The starting design is an 82-residue minibinder that lays a five-stranded sheet against the helices of its target, a dinitrogenase iron-molybdenum cofactor biosynthesis domain-containing protein from Methanomicrobia.

Target: MKICVTAAAGDLDARVHWEFGRSKYFVIVDPDTMAFEAVPNKNIIDETGRAFCIGHPEMLLDKEVDLVISGNIGPNIFYMLHAAGVDIATVTTGTVKEAIELYKSGGLSIIGATMPRRVKEEILMLDTRAKSLRQELEQIEKRLGELRK

Starting binder: QRRYASFFEEGDPNGHIAAFALRQKIASGSYRYSFLLVRRNPDNPDLYTVLRITLANGRYRQSTETLTREETERAVERFLAQ

Backbone model:
Amino acid sequence: MKICVTAAAGDLDARVHWEFGRSKYFVIVDPDTMAFEAVPNKNIIDETGRAFCIGHPEMLLDKEVDLVISGNIGPNIFYMLHAAGVDIATVTTGTVKEAIELYKSGGLSIIGATMPRRVKEEILMLDTRAKSLRQELEQIEKRLGELRK
Amino acid sequence: QRRYASFFEEGDPNGHIAAFALRQKIASGSYRYSFLLVRRNPDNPDLYTVLRITLANGRYRQSTETLTREETERAVERFLAQ
Repeated sequence: MKICVTAAAGDLDARVHWEFGRSKYFVIVDPDTMAFEAVPNKNIIDETGRAFCIGHPEMLLDKEVDLVISGNIGPNIFYMLHAAGVDIATVTTGTVKEAIELYKSGGLSIIGATMPRRVKEEILMLDTRAKSLRQELEQIEKRLGELRK
Repeated sequence: QRRYASFFEEGDPNGHIAAFALRQKIASGSYRYSFLLVRRNPDNPDLYTVLRITLANGRYRQSTETLTREETERAVERFLAQ
């Protein structure tokens, strides 16, 4: 399991940052071992050359992060992470380590599913596929009904 | 390619109805992430705000369209067919 905590510095004793997009570091922690990796936050550049303070969502997705613990997250980033199967919890105080301990104790309100990301992804894909196939079947049946008149 | 879909319950504070995500491998160890976010238009309940986002190679692209229900359904179908 990989938990990303947005932080003011690149270690477990760093303060959790109150805003996702302007965090200095993403601290990615294995909650079982407390091994961690610190990734500096880079601004994302749009096609016009403007820098966006939206955090580093591509990096989180590439590293297959399962849970983000952060302060405020903007609505577009929130829904992108949720759509990608990433669980989200909000914490505005304390250290990275304290946020992880709060998670382990069950003290965080988590938005998202508790199942593994891979399983959640497959369920959503299969549900979407099934809905599409039912719609196609309905269209075929309507057309056959028309031709048989 | 991997596809994701999330549907939101009525009463979502931002009016979101559905979110779709697609991951496409573009090279060894490199991915493009595409998103389609659908919400009810706040000014016209017969219309939808459709937000597209692409993340690749450290770049962020977005666009927004105001679409009818039928146009939105076709946009979702095209997105999922990629």

The binder's F8, D12, N14, H16 and L37 gather around target Y79, while its F35 and I53 cover target M80. Binder Y33, L55 and the turn at 57 and 58 meet the target stretch from P57 to D62, and binder Y60 rests on target I44 and I54. All structures here are computed, and every verdict on binding comes from a prediction, not a measurement.

Q: What does Y33K do to the starting design?

A: Predicted binding is far weaker, and the edit is dropped. In strand 3, the tyrosine lies against target E58, L61 and D62, hydrogen bonding to D62 and the backbone of L61 and D62. The mutant cannot be placed reliably. Lysine might seem suited to two acidic neighbours, but its charge apparently cannot replace the ring and hydroxyl.

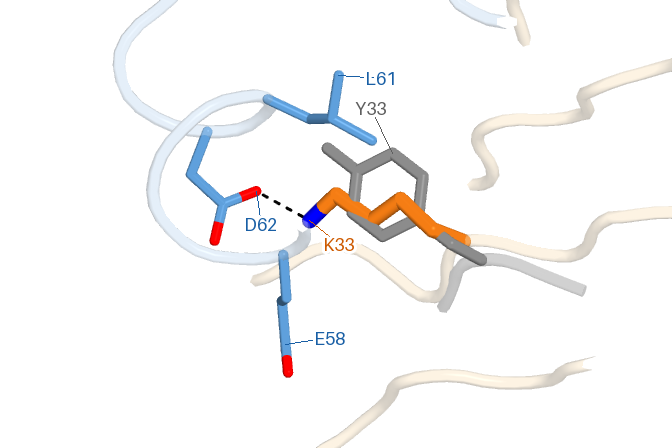
Y33K beside target E58, L61 and D62, with the old side chain gray, the new one orange and target residues blue. These views use one predicted model apiece and draw its polar contacts as dashes; the text counts only contacts that most of the models share.

Q: What about E77V, in the binder's helix?

A: Predicted binding is about the same, so E77 stays. The glutamate only grazes target Q135, and the valine grazes A130 and L133 in a shifted pose. Binder F7 picks up target I123, to no net benefit.

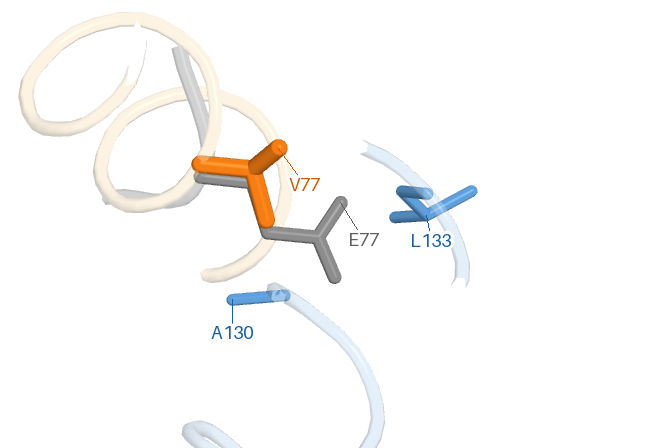
E77V near target A130 and L133.

Q: How does N57G, in the turn after strand 4, fare?

A: It strengthens predicted binding and becomes the best design so far. Both residues hydrogen bond to target E58 through the backbone, so the contacts do not explain the gain. Glycine tolerates unusual backbone angles and may let the turn make this bond with less strain.

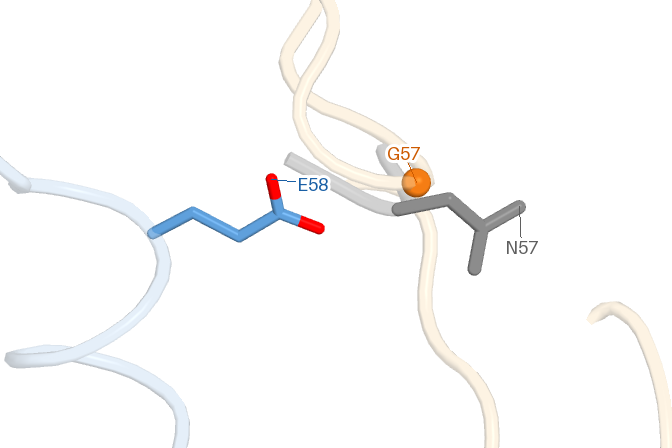
N57G beside target E58.

Q: What happens with F7R, A21W and F35D together?

A: Predicted binding falls sharply, and the mutant is set aside. Before the edits, binder F7 has no lasting contact, A21 sits against target A83, and F35 covers target M80. Afterwards no dependable pose emerges. Tryptophan may crowd a snug spot, and aspartate puts charge against a greasy methionine, but neither is tested alone.

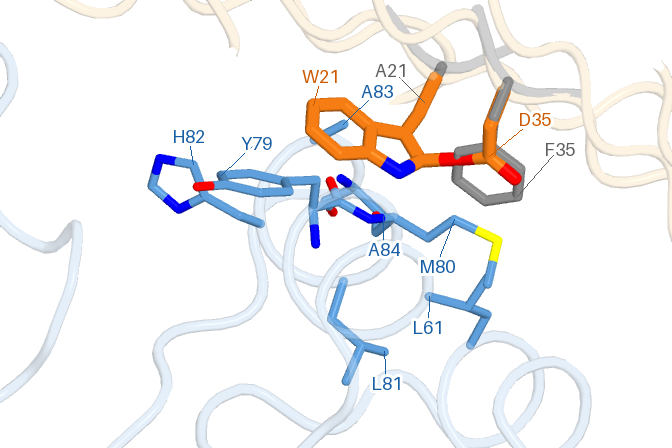
F35D and A21W overlaid on the earlier pose, near target Y79, M80 and A83.

Q: And the combination of H16W, L37I and E73W?

A: Predicted binding is much weaker, and none is kept. Binder 16 and 37 still touch target Y79, with the tryptophan adding a hydrogen bond, while helix position 73 stays clear of the target. The pose moves, however, and binder D12 loses its hydrogen bond to Y79 and N14 its packing there. The new shapes may disturb the fit around that ring, though the blame cannot be divided.

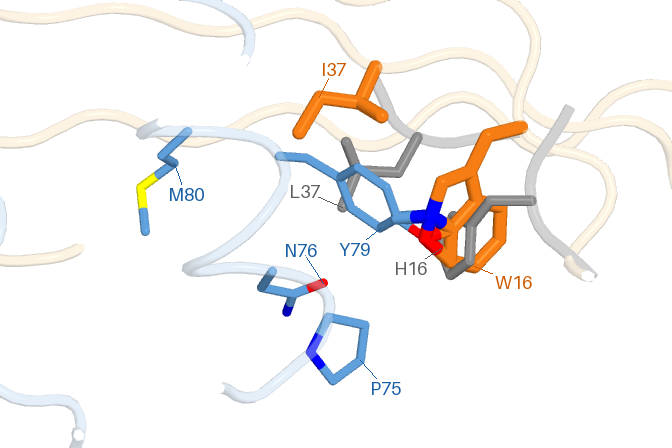
H16W and L37I near target N76, Y79 and M80.

Q: What comes of F7L, E10Q and H16V?

A: Predicted binding is stronger, and all three are carried forward. Valine, well suited to a strand, keeps the contact that histidine made with target Y79. Binder L7 now brushes target V119 and I123, while loop position 10 still makes no steady contact. Elsewhere, binder S6 gains a hydrogen bond to target H82, and A21 reaches target A84. The credit belongs to the set.

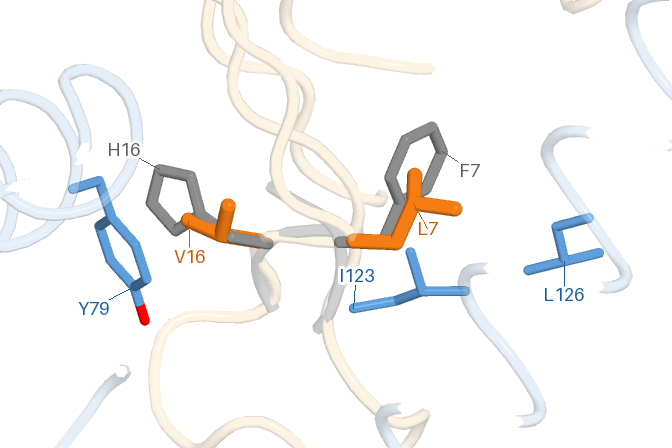
F7L and H16V with target Y79, I123 and L126.

Q: Does R39A, in strand 3, change anything?

A: Predicted binding holds level, and R39 remains. Alanine gives up the arginine's hydrogen bond to target N76, while binder G58 gains a backbone bond to target I45. Either the two offset each other or the arginine's bond is worth little.

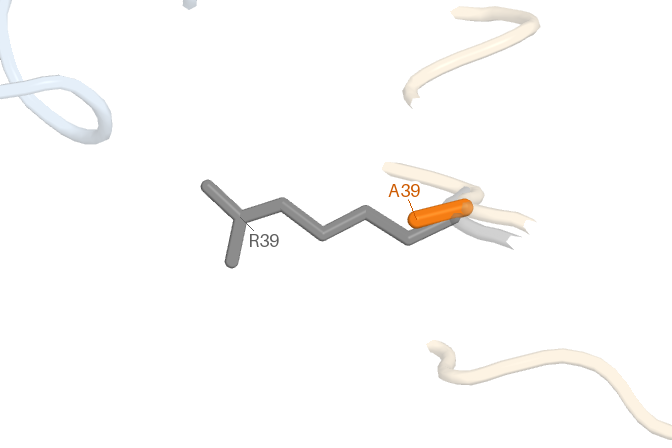
Close-up of R39A.

Q: How does Y60H, in strand 5, turn out?

A: This mutant is predicted to bind more strongly and takes over as the best design so far. Tyrosine touches target I44, F52 and I54, whereas histidine sits on A51 and I54. The pose shifts, bringing binder L37 onto target N76, I53 onto target I54 and L55 onto target G55, although binder N14 loses its hydrogen bond to target Y79. The smaller ring may let the sheet settle more closely.

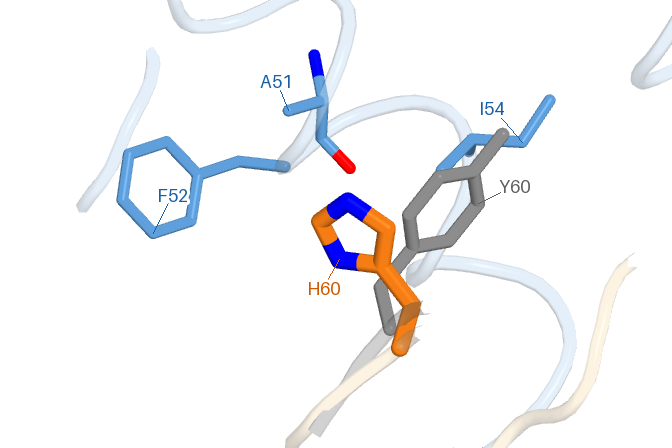
Y60H beside target A51, F52 and I54.

Q: What follows from N14D, V16A and H60E?

A: Predicted binding is far weaker, so the edits are discarded. Binder 14 loses its light touch on target P75, and A16 still meets target Y79, adding a backbone hydrogen bond. Binder 60 lets go of target A51 and I54, and L55 leaves target G55 as the pose changes. Losing the ring at 60 is a plausible cause, but this mutant cannot single it out.

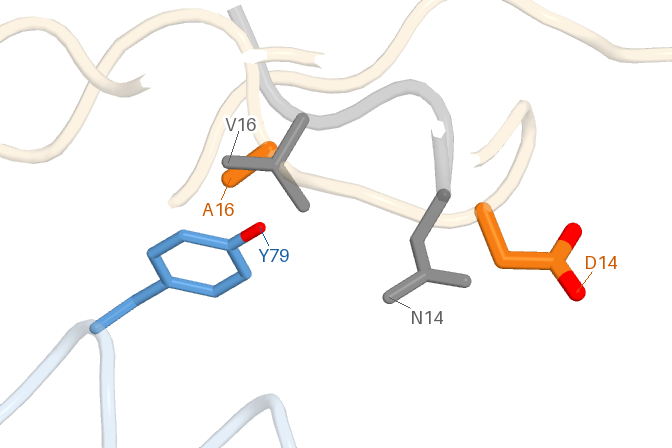
V16A and N14D near target Y79.

Q: What is the effect of L51V, in strand 4?

A: It weakens predicted binding and is not kept. Leucine just reaches target N76, and the shorter valine has no steady contact. A few contacts appear elsewhere, so the reason is unclear. The leucine may help support neighbouring side chains.

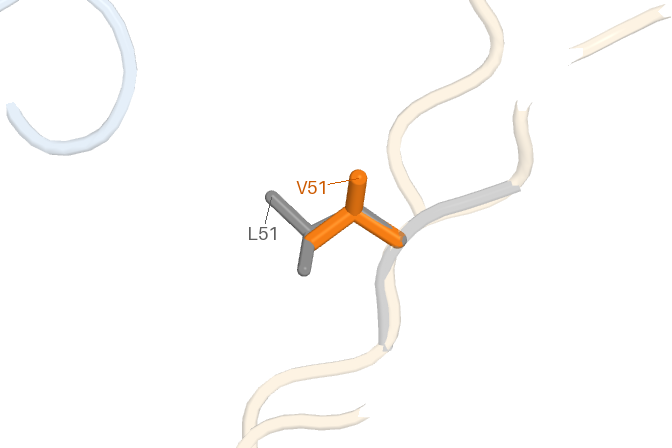
Close-up of L51V.

Q: How do L7E, A21E and A56V fare together?

A: Predicted binding drops steeply, leaving the best design so far unchanged. Beforehand, binder L7 has no lasting contact, A56 skims target E58, and A21 nestles against target A83 and A84. The mutant has no trustworthy pose. A charged group facing two alanines is a likely problem, though the other edits may contribute.

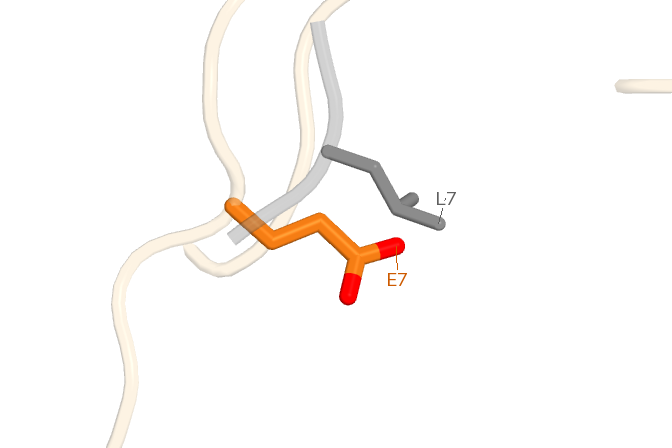
L7E overlaid on the earlier pose.

Q: What does H60E do alone?

A: Predicted binding is far weaker, and the histidine stays. Glutamate loses target A51 and I54, and the contacts that arrived with Y60H at binder 37, 53 and 55 vanish too. New contacts from binder Y4 to target E121 do not compensate. This nonpolar patch seems to prefer a ring to a carboxylate, and H60E could by itself account for the loss seen alongside N14D and V16A.

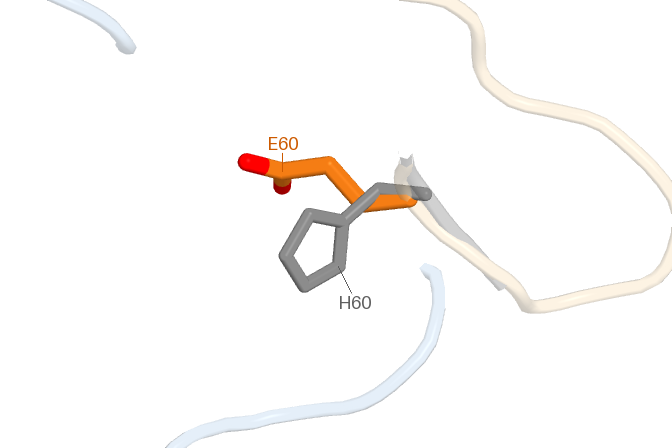
Close-up of H60E.

Q: What about Y4Q, in strand 1?

A: There is no real change in predicted binding, and Y4 is retained. Tyrosine lies across target A83, A84 and G85, while glutamine only brushes H82, A83 and L124 in an altered pose. The ring's contacts at this edge appear dispensable.

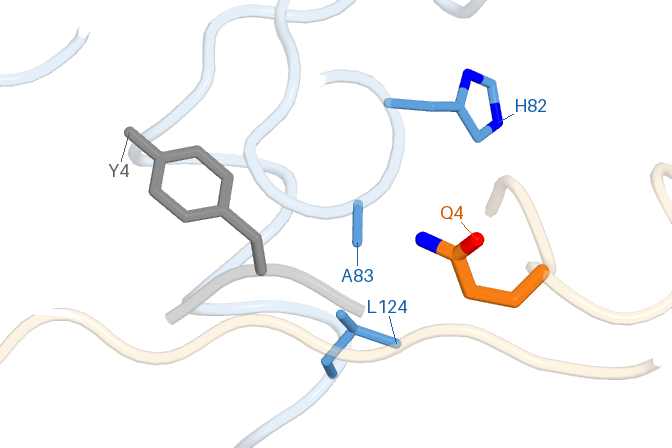
Y4Q near target H82, A83 and L124.

Q: And A5M, next door?

A: Predicted binding is much as before, so the edit is left out. Alanine and methionine both make only glancing contact with target A83, and the longer chain finds nothing substantial to grip.

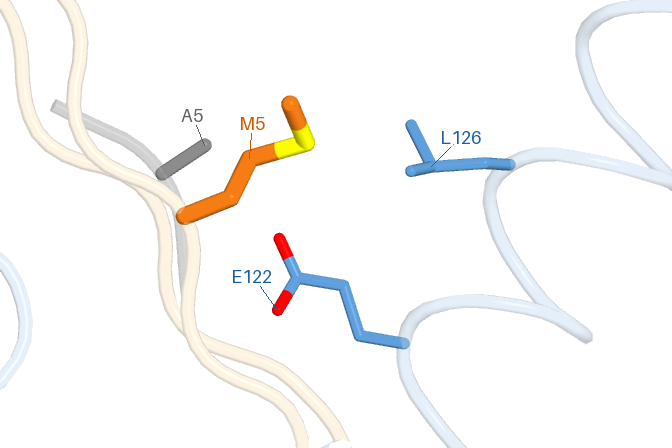
A5M with target E122 and L126.

Q: What does L37V do in strand 3?

A: It makes predicted binding much weaker and is dropped. Leucine spans target N76 and Y79, but valine reaches only Y79. Binder I53 and L55 also lose target I54 and G55, despite new hydrogen bonds from binder S6 and N14. Leucine's shape probably helps seat the sheet. Valine and isoleucine both branch close to the backbone, which may also bear on the earlier mutant containing L37I.

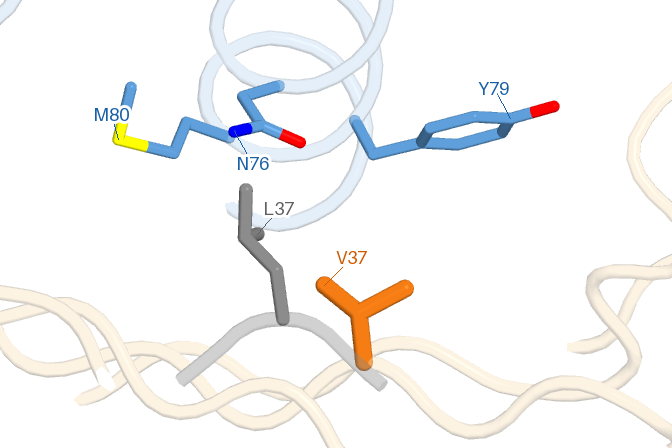
L37V beside target N76, Y79 and M80.

Q: How does I53N, in strand 4, come out?

A: The prediction is for far weaker binding, so I53 stays. Isoleucine bridges target I54 and M80, while asparagine keeps only M80. Binder L37 also loses target N76, and L55 loses target G55. A polar amide probably fits poorly between two hydrophobic side chains.

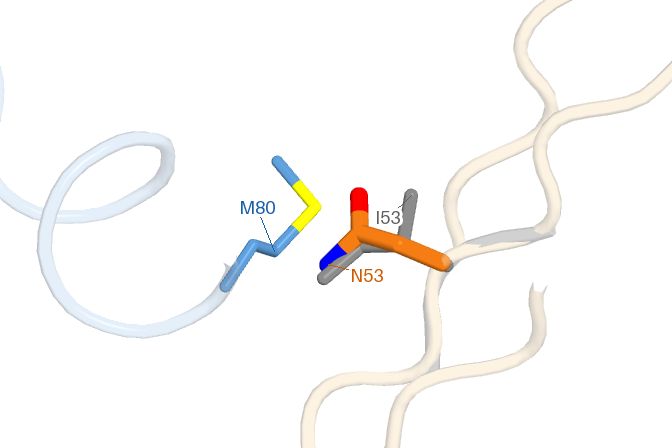
I53N beside target M80.

Q: What happens with F35K, L55M and R59A?

A: Predicted binding weakens greatly, and none is adopted. Before the edits, binder F35 covers target M80, L55 fits against target G55, P57, E58 and M80, and R59 grazes target E58. The mutant finds no reliable placement. As with F35D, a charge replaces the ring over M80, which makes position 35 a suspect, although both times other edits come with it.

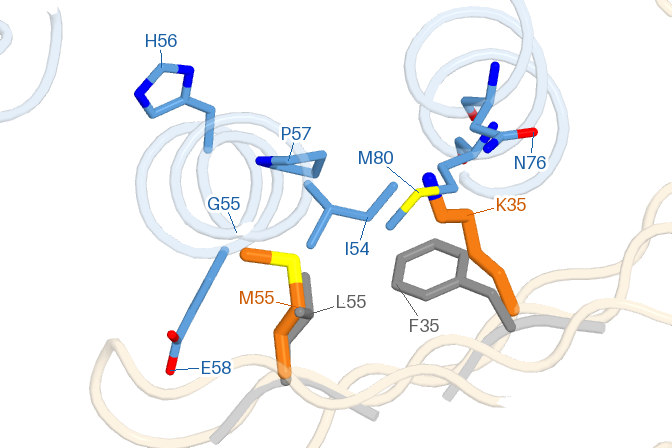
L55M and F35K overlaid on the earlier pose, near target G55, P57, E58 and M80.

The best design overall carries N57G, F7L, E10Q, H16V and Y60H. Its modelled interface is confident, and its predicted binding is far stronger than the starting design's.

Final binder: QRRYASLFEQGDPNGVIAAFALRQKIASGSYRYSFLLVRRNPDNPDLYTVLRITLAGGRHRQSTETLTREETERAVERFLAQ

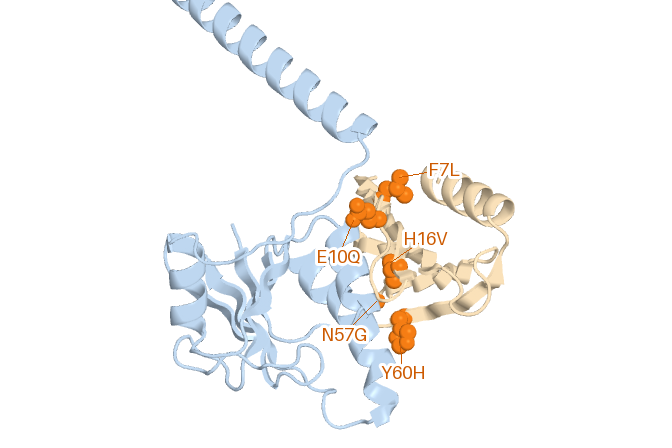
The final complex, with the target pale blue, the binder pale orange and side chains that differ from the start as orange spheres.

For this target, the predictions favor a largely nonpolar sheet face covering target I54, Y79 and M80. Single edits support tyrosine at binder 33 against target E58, L61 and D62, leucine at 37 across target N76 and Y79, and a hydrophobic isoleucine at 53 between target I54 and M80. They also favor leucine at 51, glycine in the turn at 57 and histidine at 60 on target A51 and I54. Grouped edits suggest, less firmly, keeping binder A21 small, F35 and L55 on target M80, and V16 on target Y79. The changes tried at binder 4, 5, 39 and 77 make little predicted difference. The predictions argue against lysine at 33, glutamate at 60, a polar side chain at 53, valine at 37 or 51, and probably any charge at 21 or 35.